# Side-chain edits at the interface of a minibinder and a sporulation protein

The target is a bacterial sporulation protein, or possibly one domain of it. Its site is built from helices and neighboring loops, and mixes nonpolar surface with acidic and basic side chains.

Target sequence: MDRRPCITEIYDLLYRLGVTANYTGFFHAACAVSLCAEQPDRLLLVTKWLYPEVAKQYNTNWKAVERNLRTVGCIIWRENRPLLEQLARRSLDRRPCTAQLLAILSAGLLSPLGAAG

The binder is a 75-residue minibinder with three helices.

Starting sequence: FSLERAERYMREVYRIARQIARETPGLSASEINRLILEALGDVPGGMDDDEEGSEERARRLLRKLRRVRRALRAQ

The predicted pose of the binder on its target:
Amino acid sequence: MDRRPCITEIYDLLYRLGVTANYTGFFHAACAVSLCAEQPDRLLLVTKWLYPEVAKQYNTNWKAVERNLRTVGCIIWRENRPLLEQLARRSLDRRPCTAQLLAILSAGLLSPLGAAG
Amino acid sequence: FSLERAERYMREVYRIARQIARETPGLSASEINRLILEALGDVPGGMDDDEEGSEERARRLLRKLRRVRRALRAQ
């Protein structure tokens, strides 16, 4: 069975990327990252699998989750693109879509301890 | 991009992932998950939650895993 990153590690990453807990999307993003680290195939059908799962935990609907996560992506792109590119291990010529963003964050959190990238 | 097509892509992904795990003693499940996630993050921007974006993510995932398998076999 797969391990997932500790929730405090996810919160710390989001804060370093410029997303703070006063924004509802912070919690949606942390939940989504945790789920993707556990089962990456959730990213193949985000509207049918991932967003409804997050929405259930926060008593909301999947369209609200998608909107909030898109805003998180915009915040990160504006506030700390260099760290996002470090996590992606490449330059990004445009802001990633929500599924791409979640994949980058989840992969970054699964990197071995002591490996910078 | 249907659930049926998604399932076909995932069967192939996990088939390749099992081959990688078998051929790389000591490779953990979280390292395999990281490789899958890196491949999913390699999709060009502007493709999101729609059917076209989902299929492109699946196709890139397969391409990346095939590259990883090829590289490991060359060691």
């Amino acid at each position: 069975m797969d391990r997932r990153p500790c929730i405090t590690e996810i919160y710390d990453l989001l804060y370093r990327l410029g997303v703070t807990a006063n924004y509802t999307g912070f919690f949606h993003a942390a939940c989504a990252v945790s789920l993707c680290a556990e089962q990456p195939d959730r990213l193949l059908l985000v509207t049918k699998w991932l967003y409804p799962e997050v929405a259930k935990q926060y008593n909301t609907n999947w369209k609200a989750v998608e909107r909030n996560l898109r805003t998180v992506g915009c915040i990160i792109w504006r506030e700390n693109r260099p760290l996002l590119e470090q996590l992606a291990r490449r330059s990004l010529d445009r802001r990633p879509c929500t599924a791409q963003l979640l994949a980058i964050l989840s992969a970054g959190l699964l990197s071995p301890l002591g490996a910078a990238g | 991009f249907s659930l049926e097509r998604a399932e076909r892509y995932m069967r192939e992904v996990y088939r390749i992932a099992r081959q990688i795990a078998r051929e790389t003693p000591g490779l953990s499940a979280s390292e395999i998950n990281r490789l899958i996630l890196e491949a999913l993050g390699d999709v060009p921007g502007g493709m999101d939650d729609d059917e076209e974006g989902s299929e492109e993510r699946a196709r890139r995932l397969l391409r990346k895993l095939r590259r990883v398998r090829r590289a490991l076999r060359a060691q």

Each step edits the baseline, meaning the best design so far, and is compared with it. All structures, and every gain, loss or lack of effect, are estimated by computation rather than measured.

## Helix 1 and the loop after helix 2

Step 1 makes M10A in helix 1, where the methionine rests against target Asp41 and Leu44. The edit is expected to hurt. No reliable binding pose emerges, but alanine probably offers too little, in either packing or polar contact, to engage this patch.

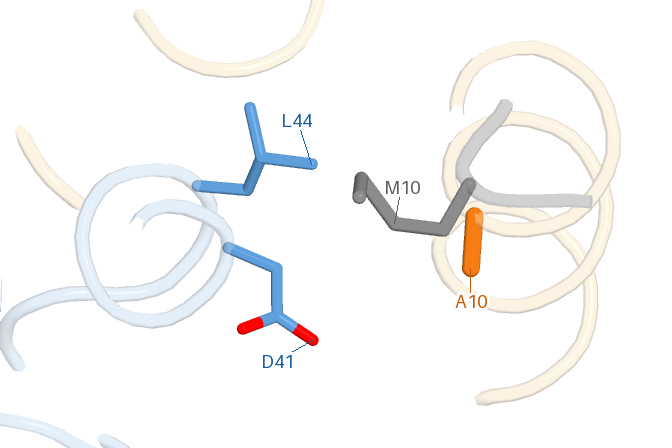
M10A beside target Asp41 and Leu44, with the old side chain in gray, the new one in orange and target residues in blue. Each close-up shows one of several predicted models, with close polar atoms joined by dashes; some don't hold up in repeat predictions, and the text doesn't count them.

Step 2, G45E, replaces a loop glycine that only grazes target Cys97 and Gln100. This is also expected to hurt. The variant cannot be placed with confidence; the loop may need glycine's flexibility or lack room for a charged side chain.

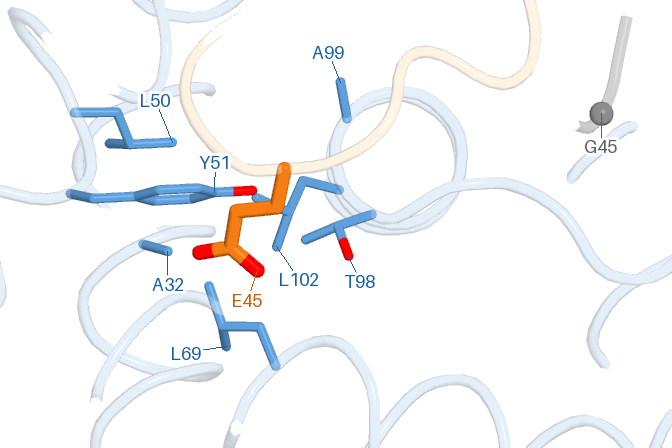
G45E overlaid on the baseline pose, with target residues including Thr98, Ala99 and Leu102.

## The binding faces of helices 1 and 2

Step 3 combines F1Y, A29V and R34M. Binder Phe1 lies against target Leu45, and binder Ala29 brushes target Asp2. Binder Arg34 contacts target Ala107, Leu110 and Ser111, close to the like charge of Arg89. Together the edits are expected to hurt. The resulting pose is uncertain, and no single edit can be blamed.

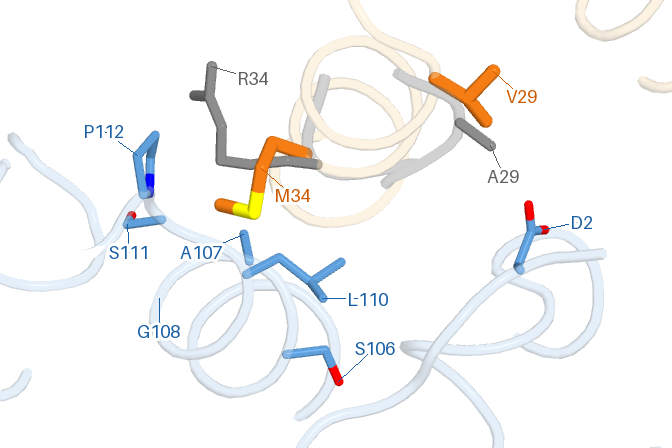
R34M and A29V overlaid on the baseline pose, with target residues including Asp2, Ala107, Leu110 and Ser111.

In step 4, L37G removes a helix 2 side chain that sits against target Pro40, Ser106 and Ala107. The removal is expected to hurt, so the starting design remains the baseline. No dependable pose is available, but glycine likely gives up nonpolar packing and makes the helix less stable.

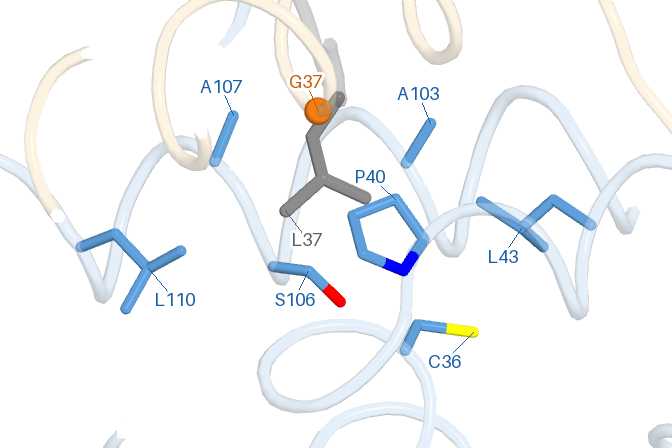
L37G overlaid on the baseline pose, with target residues including Pro40, Ser106 and Ala107.

Step 5 makes G41I in helix 2, where the glycine backbone hydrogen-bonds to target Arg90 and Gln100. The edit is expected to help greatly and is carried forward. The isoleucine keeps the bond to Gln100 and packs against target Arg90, Ala103 and Ile104, probably filling space that glycine leaves empty. Elsewhere, binder Ser28 and Ser30 gain contact with target Asp2.

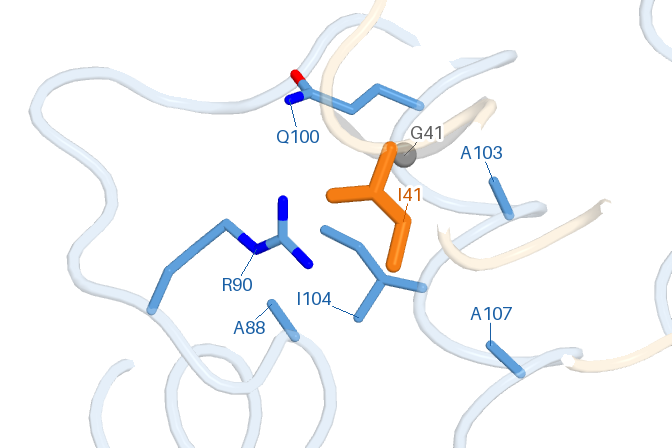
G41I with target Arg90, Gln100, Ala103 and Ile104.

Step 6 introduces L3E, Y14R and G53V. Binder Leu3 leans on target Trp49, binder Tyr14 scarcely reaches target Asp41, and binder Gly53 has no stable partner. The set is expected to help, and all three edits enter the baseline. The new glutamate lies against target Lys48, the arginine forms a salt bridge with target Asp41, and the valine makes no lasting contact at this stage. The salt bridge is a plausible contributor, although its effect is not isolated.

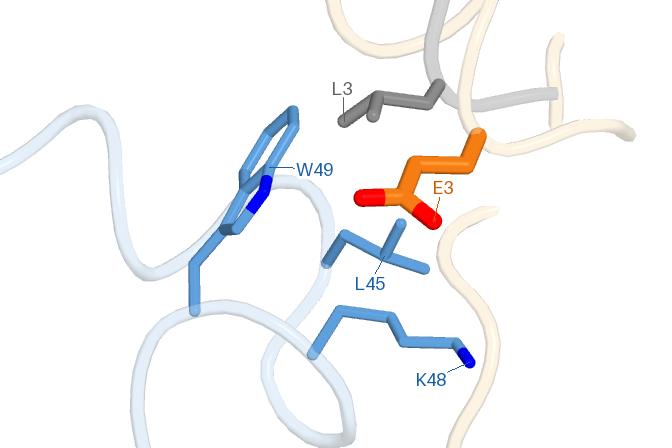
L3E with target Leu45, Lys48 and Trp49.

## Helix 2 and the acidic loop

Step 7 applies N33H, R34E and L37V. Binder Asn33 hydrogen-bonds to the backbone of target Ala37 and Glu38 and touches Pro40. Binder Arg34 meets target Leu110 and Ser111 near Arg89, while binder Leu37 covers target Pro40, Ala103, Ser106 and Ala107. The combination is expected to hurt badly. It yields no trustworthy pose, perhaps because hydrogen bonding and packing are disturbed together.

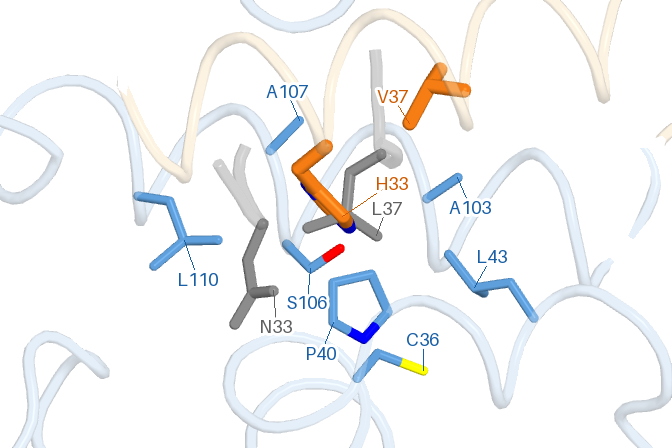
N33H and L37V with target residues including Pro40, Ala103, Ser106 and Ala107.

Step 8 makes E38R, D42Y and D49E, at binder residues that form salt bridges with target Arg89, Arg90 and Arg70, respectively. These edits are expected to hurt severely. The new contacts are uncertain. Reversing one negative charge and removing another probably suits this basic surface poorly, though the individual effects cannot be separated.

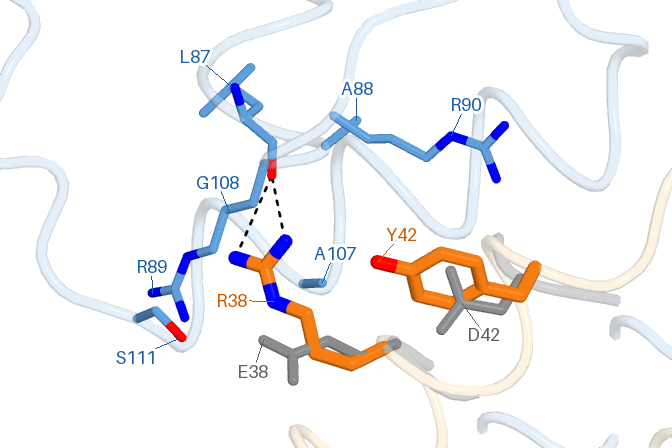
E38R and D42Y with target residues including Arg89 and Arg90.

Step 9, L40E, changes a helix 2 leucine that touches target Leu43. The substitution is expected to hurt greatly. Glutamate still reaches Leu43, so the likely cost lies in holding a charge against a nonpolar surface, away from water.

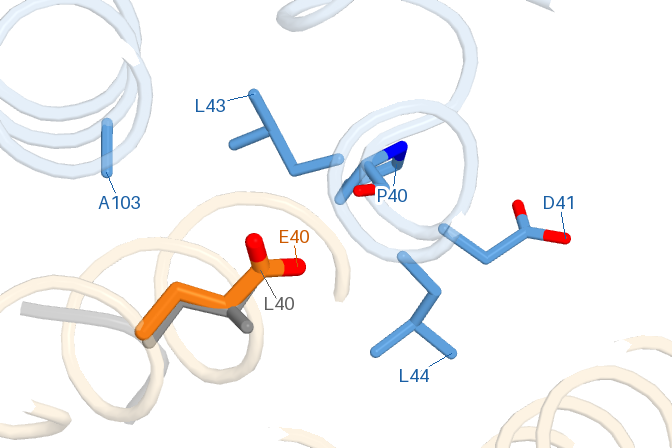
L40E with target Pro40, Leu43 and neighboring residues.

In step 10, E51F alters a loop residue with no persistent target contact. The expected effect is neutral, and the edit is not kept. Binder Val53 gains contact with target Leu45, but the phenylalanine finds no partner, which may explain why its chemistry matters little.

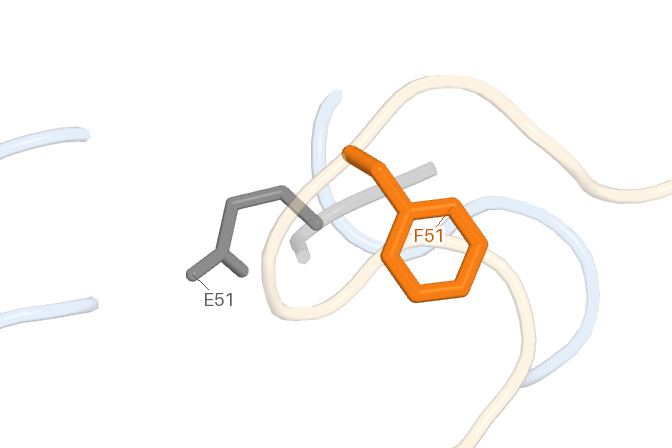
E51F, with no target residue close enough to be drawn.

## Packing along the paired helices

Step 11 combines M10Q, A29S and I36F. In the baseline, binder Met10 contacts target Asp41 and Trp49, binder Ala29 skims target Asp2, and binder Ile36 rests on target Pro40. The set is expected neither to help nor to hurt, and the baseline stands. Glutamine and phenylalanine retain the old partners, while glutamine adds a hydrogen bond to target Asp41 and serine bonds to target Asp2. These polar contacts may only repay the cost of displacing water.

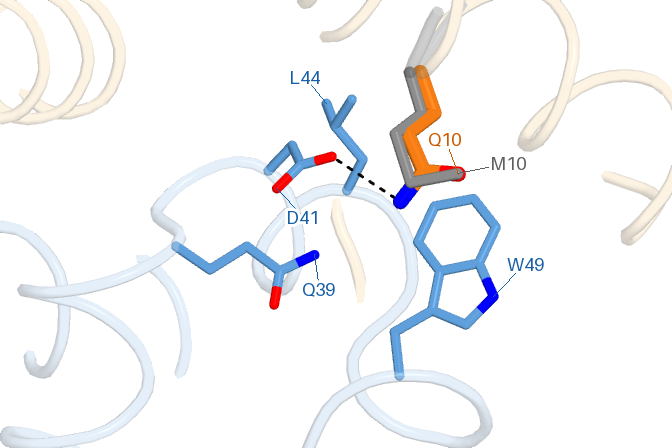
M10Q with target Gln39, Asp41, Leu44 and Trp49.

Step 12, I41V, shortens the side chain lying against target Arg90, Ala103 and Ile104. Little change is expected, and isoleucine stays. Valine keeps Ala103, Ile104 and the backbone bond to target Gln100, but no longer packs against Arg90. Among other shifts, binder Glu38 loses its salt bridge to target Arg89, and binder Arg34 is no longer near that like charge. A branched nonpolar group at binder position 41 appears to be enough.

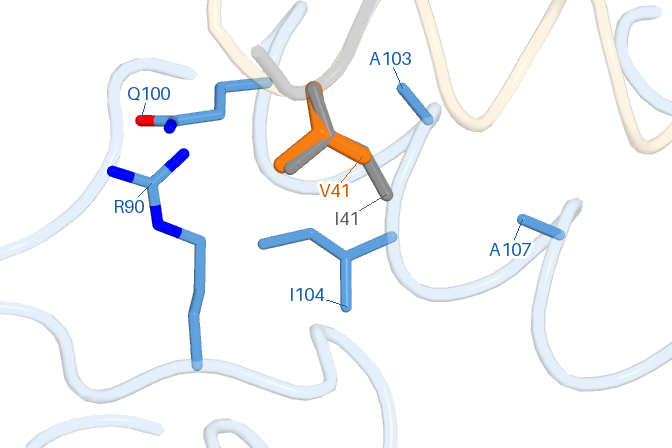
I41V with target Arg90, Gln100, Ala103 and Ile104.

Step 13 makes M10Y at the methionine beside target Asp41 and Trp49. This is expected to hurt substantially. Tyrosine touches both residues and also target Leu44, so the contacts do not explain the loss. Its rigid ring may be too bulky here.

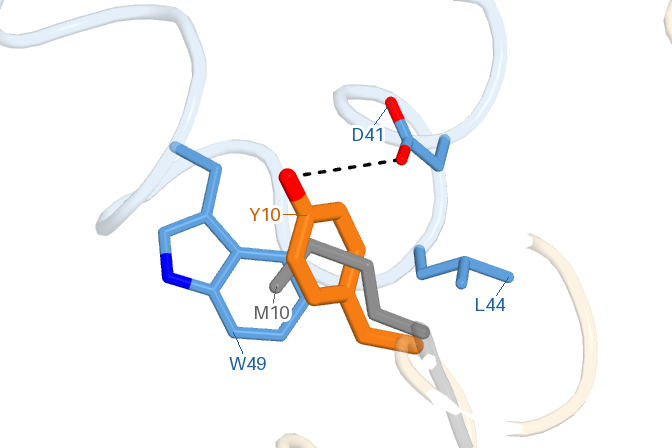
M10Y with target Asp41, Leu44 and Trp49.

In step 14, A6F enlarges a helix 1 alanine that meets target Leu45 and Trp49. No appreciable effect is expected, and alanine is retained. Phenylalanine contacts only Leu45, suggesting that the extra bulk adds no useful packing.

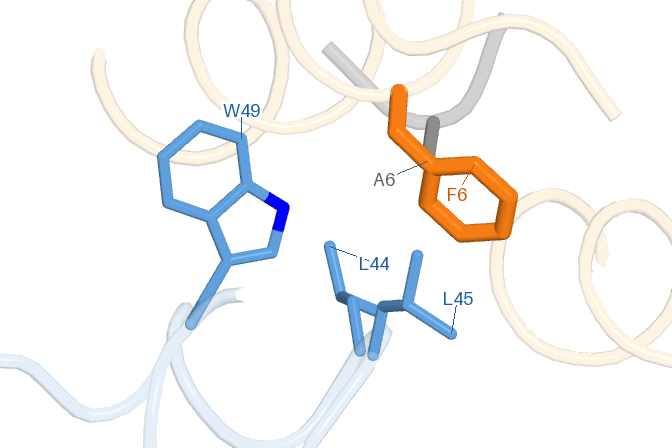
A6F with target Leu44, Leu45 and Trp49.

Step 15 makes L37V alone, at the leucine spanning target Pro40, Ala103, Ser106 and Ala107. On its own, the edit is expected to hurt. Valine loses Ala103 and binder Ser30 loses its hydrogen bonds to target Asp2, although new contacts appear with target Ala88 and Thr98. Together with L37G, this suggests that leucine's reach matters. The larger loss in step 7 points to an added cost from N33H, R34E or both.

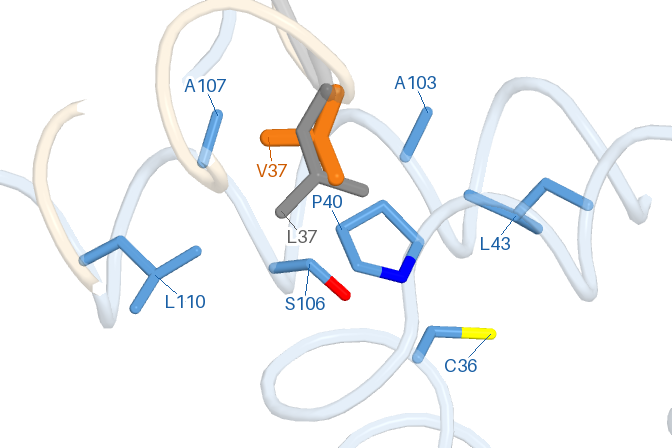
L37V with target residues including Pro40, Ala103, Ser106 and Ala107.

Step 16, V13M, replaces a helix 1 valine in marginal contact with target Leu44. The variant is expected to match the baseline and is not adopted. Methionine reaches target Asp41, and binder Glu3 gains a hydrogen bond to target Trp49, apparently without net benefit.

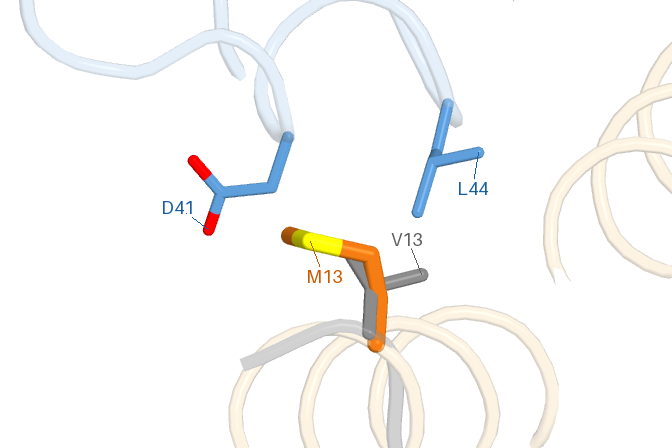
V13M with target Asp41 and Leu44.

## The rim and center of the site

Step 17 makes P44L in helix 2, where the proline has no consistent contact with the target. The edit is expected to help greatly and joins the baseline. The new leucine settles against target Ala99 and Gln100. Helix 1 contacts change too: binder Met10 gains target Leu44, binder Val13 and Arg14 pack against target Asp41, and binder Ala6 loses target Trp49. Added packing may explain the gain, as may relief from proline's constraint on the helix.

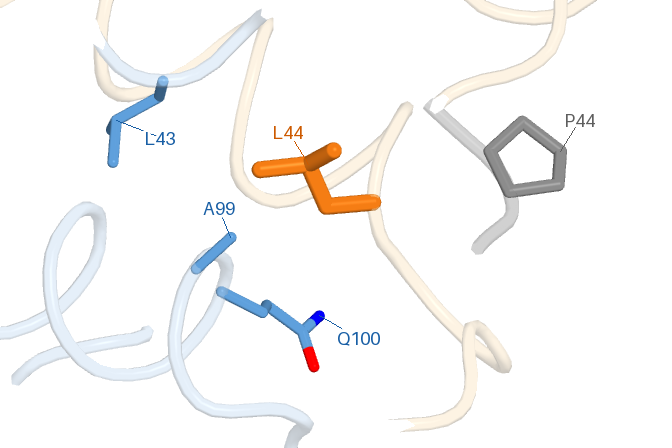
P44L with target Leu43, Ala99 and Gln100, the earlier binder overlaid on the new pose.

Step 18 combines E3D, M10S and L40I. Binder Glu3 touches target Leu45 and forms a salt bridge with Lys48. Binder Met10 contacts target Asp41, Leu44 and Trp49, and binder Leu40 lies on target Pro40 and Leu43. The expected result is no real change, so the baseline is kept. Aspartate preserves the salt bridge, and isoleucine preserves leucine's partners. Serine loses target Leu44 but hydrogen-bonds to Asp41, which may compensate in a way that alanine cannot.

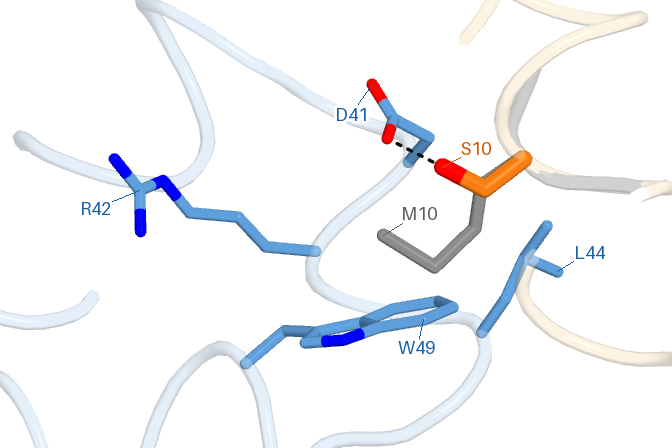
M10S with target Asp41, Arg42, Leu44 and Trp49.

## The whole interface

The best design comes from step 17 and carries L3E, Y14R, G41I, P44L and G53V. It is predicted to be far better than the start, with a confidently modelled interface.

Final sequence: FSEERAERYMREVRRIARQIARETPGLSASEINRLILEALIDVLGGMDDDEEVSEERARRLLRKLRRVRRALRAQ

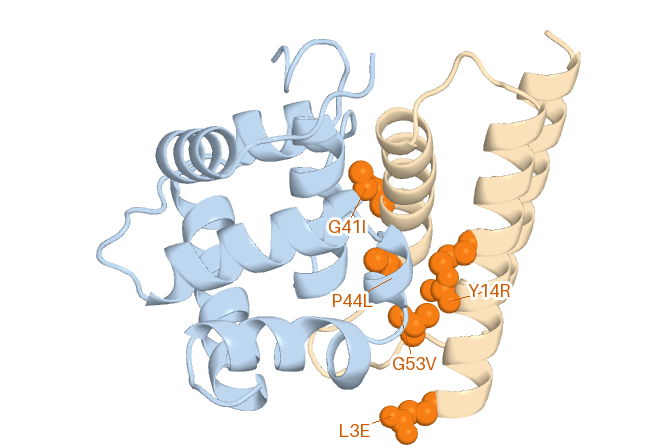
The final complex, with the target in pale blue, the binder in pale orange and side chains that differ from the start as orange spheres.

The predictions favor a nonpolar face on binder helix 2. This means leucine at 37 spanning target Pro40 and Ala103, isoleucine or valine at 41 over target Ala103 and Ile104, and leucine at 44 against target Ala99 and Gln100. Binder position 40 suits leucine, or apparently isoleucine, beside target Leu43. On helix 1, position 10 suits methionine, with glutamine and serine tolerated in combined edits.

Around this core, the predictions favor complementary polar groups, though the evidence comes from grouped edits. Binder Arg14 faces target Asp41, an acid at binder position 3 faces target Lys48, binder Asp42 and Asp49 meet target arginines, and binder Asn33 bonds to the target backbone. The choices to avoid in the binder are a shorter side chain at 37, glycine at 41, proline at 44, glutamate at 40 or 45, and alanine or tyrosine at 10.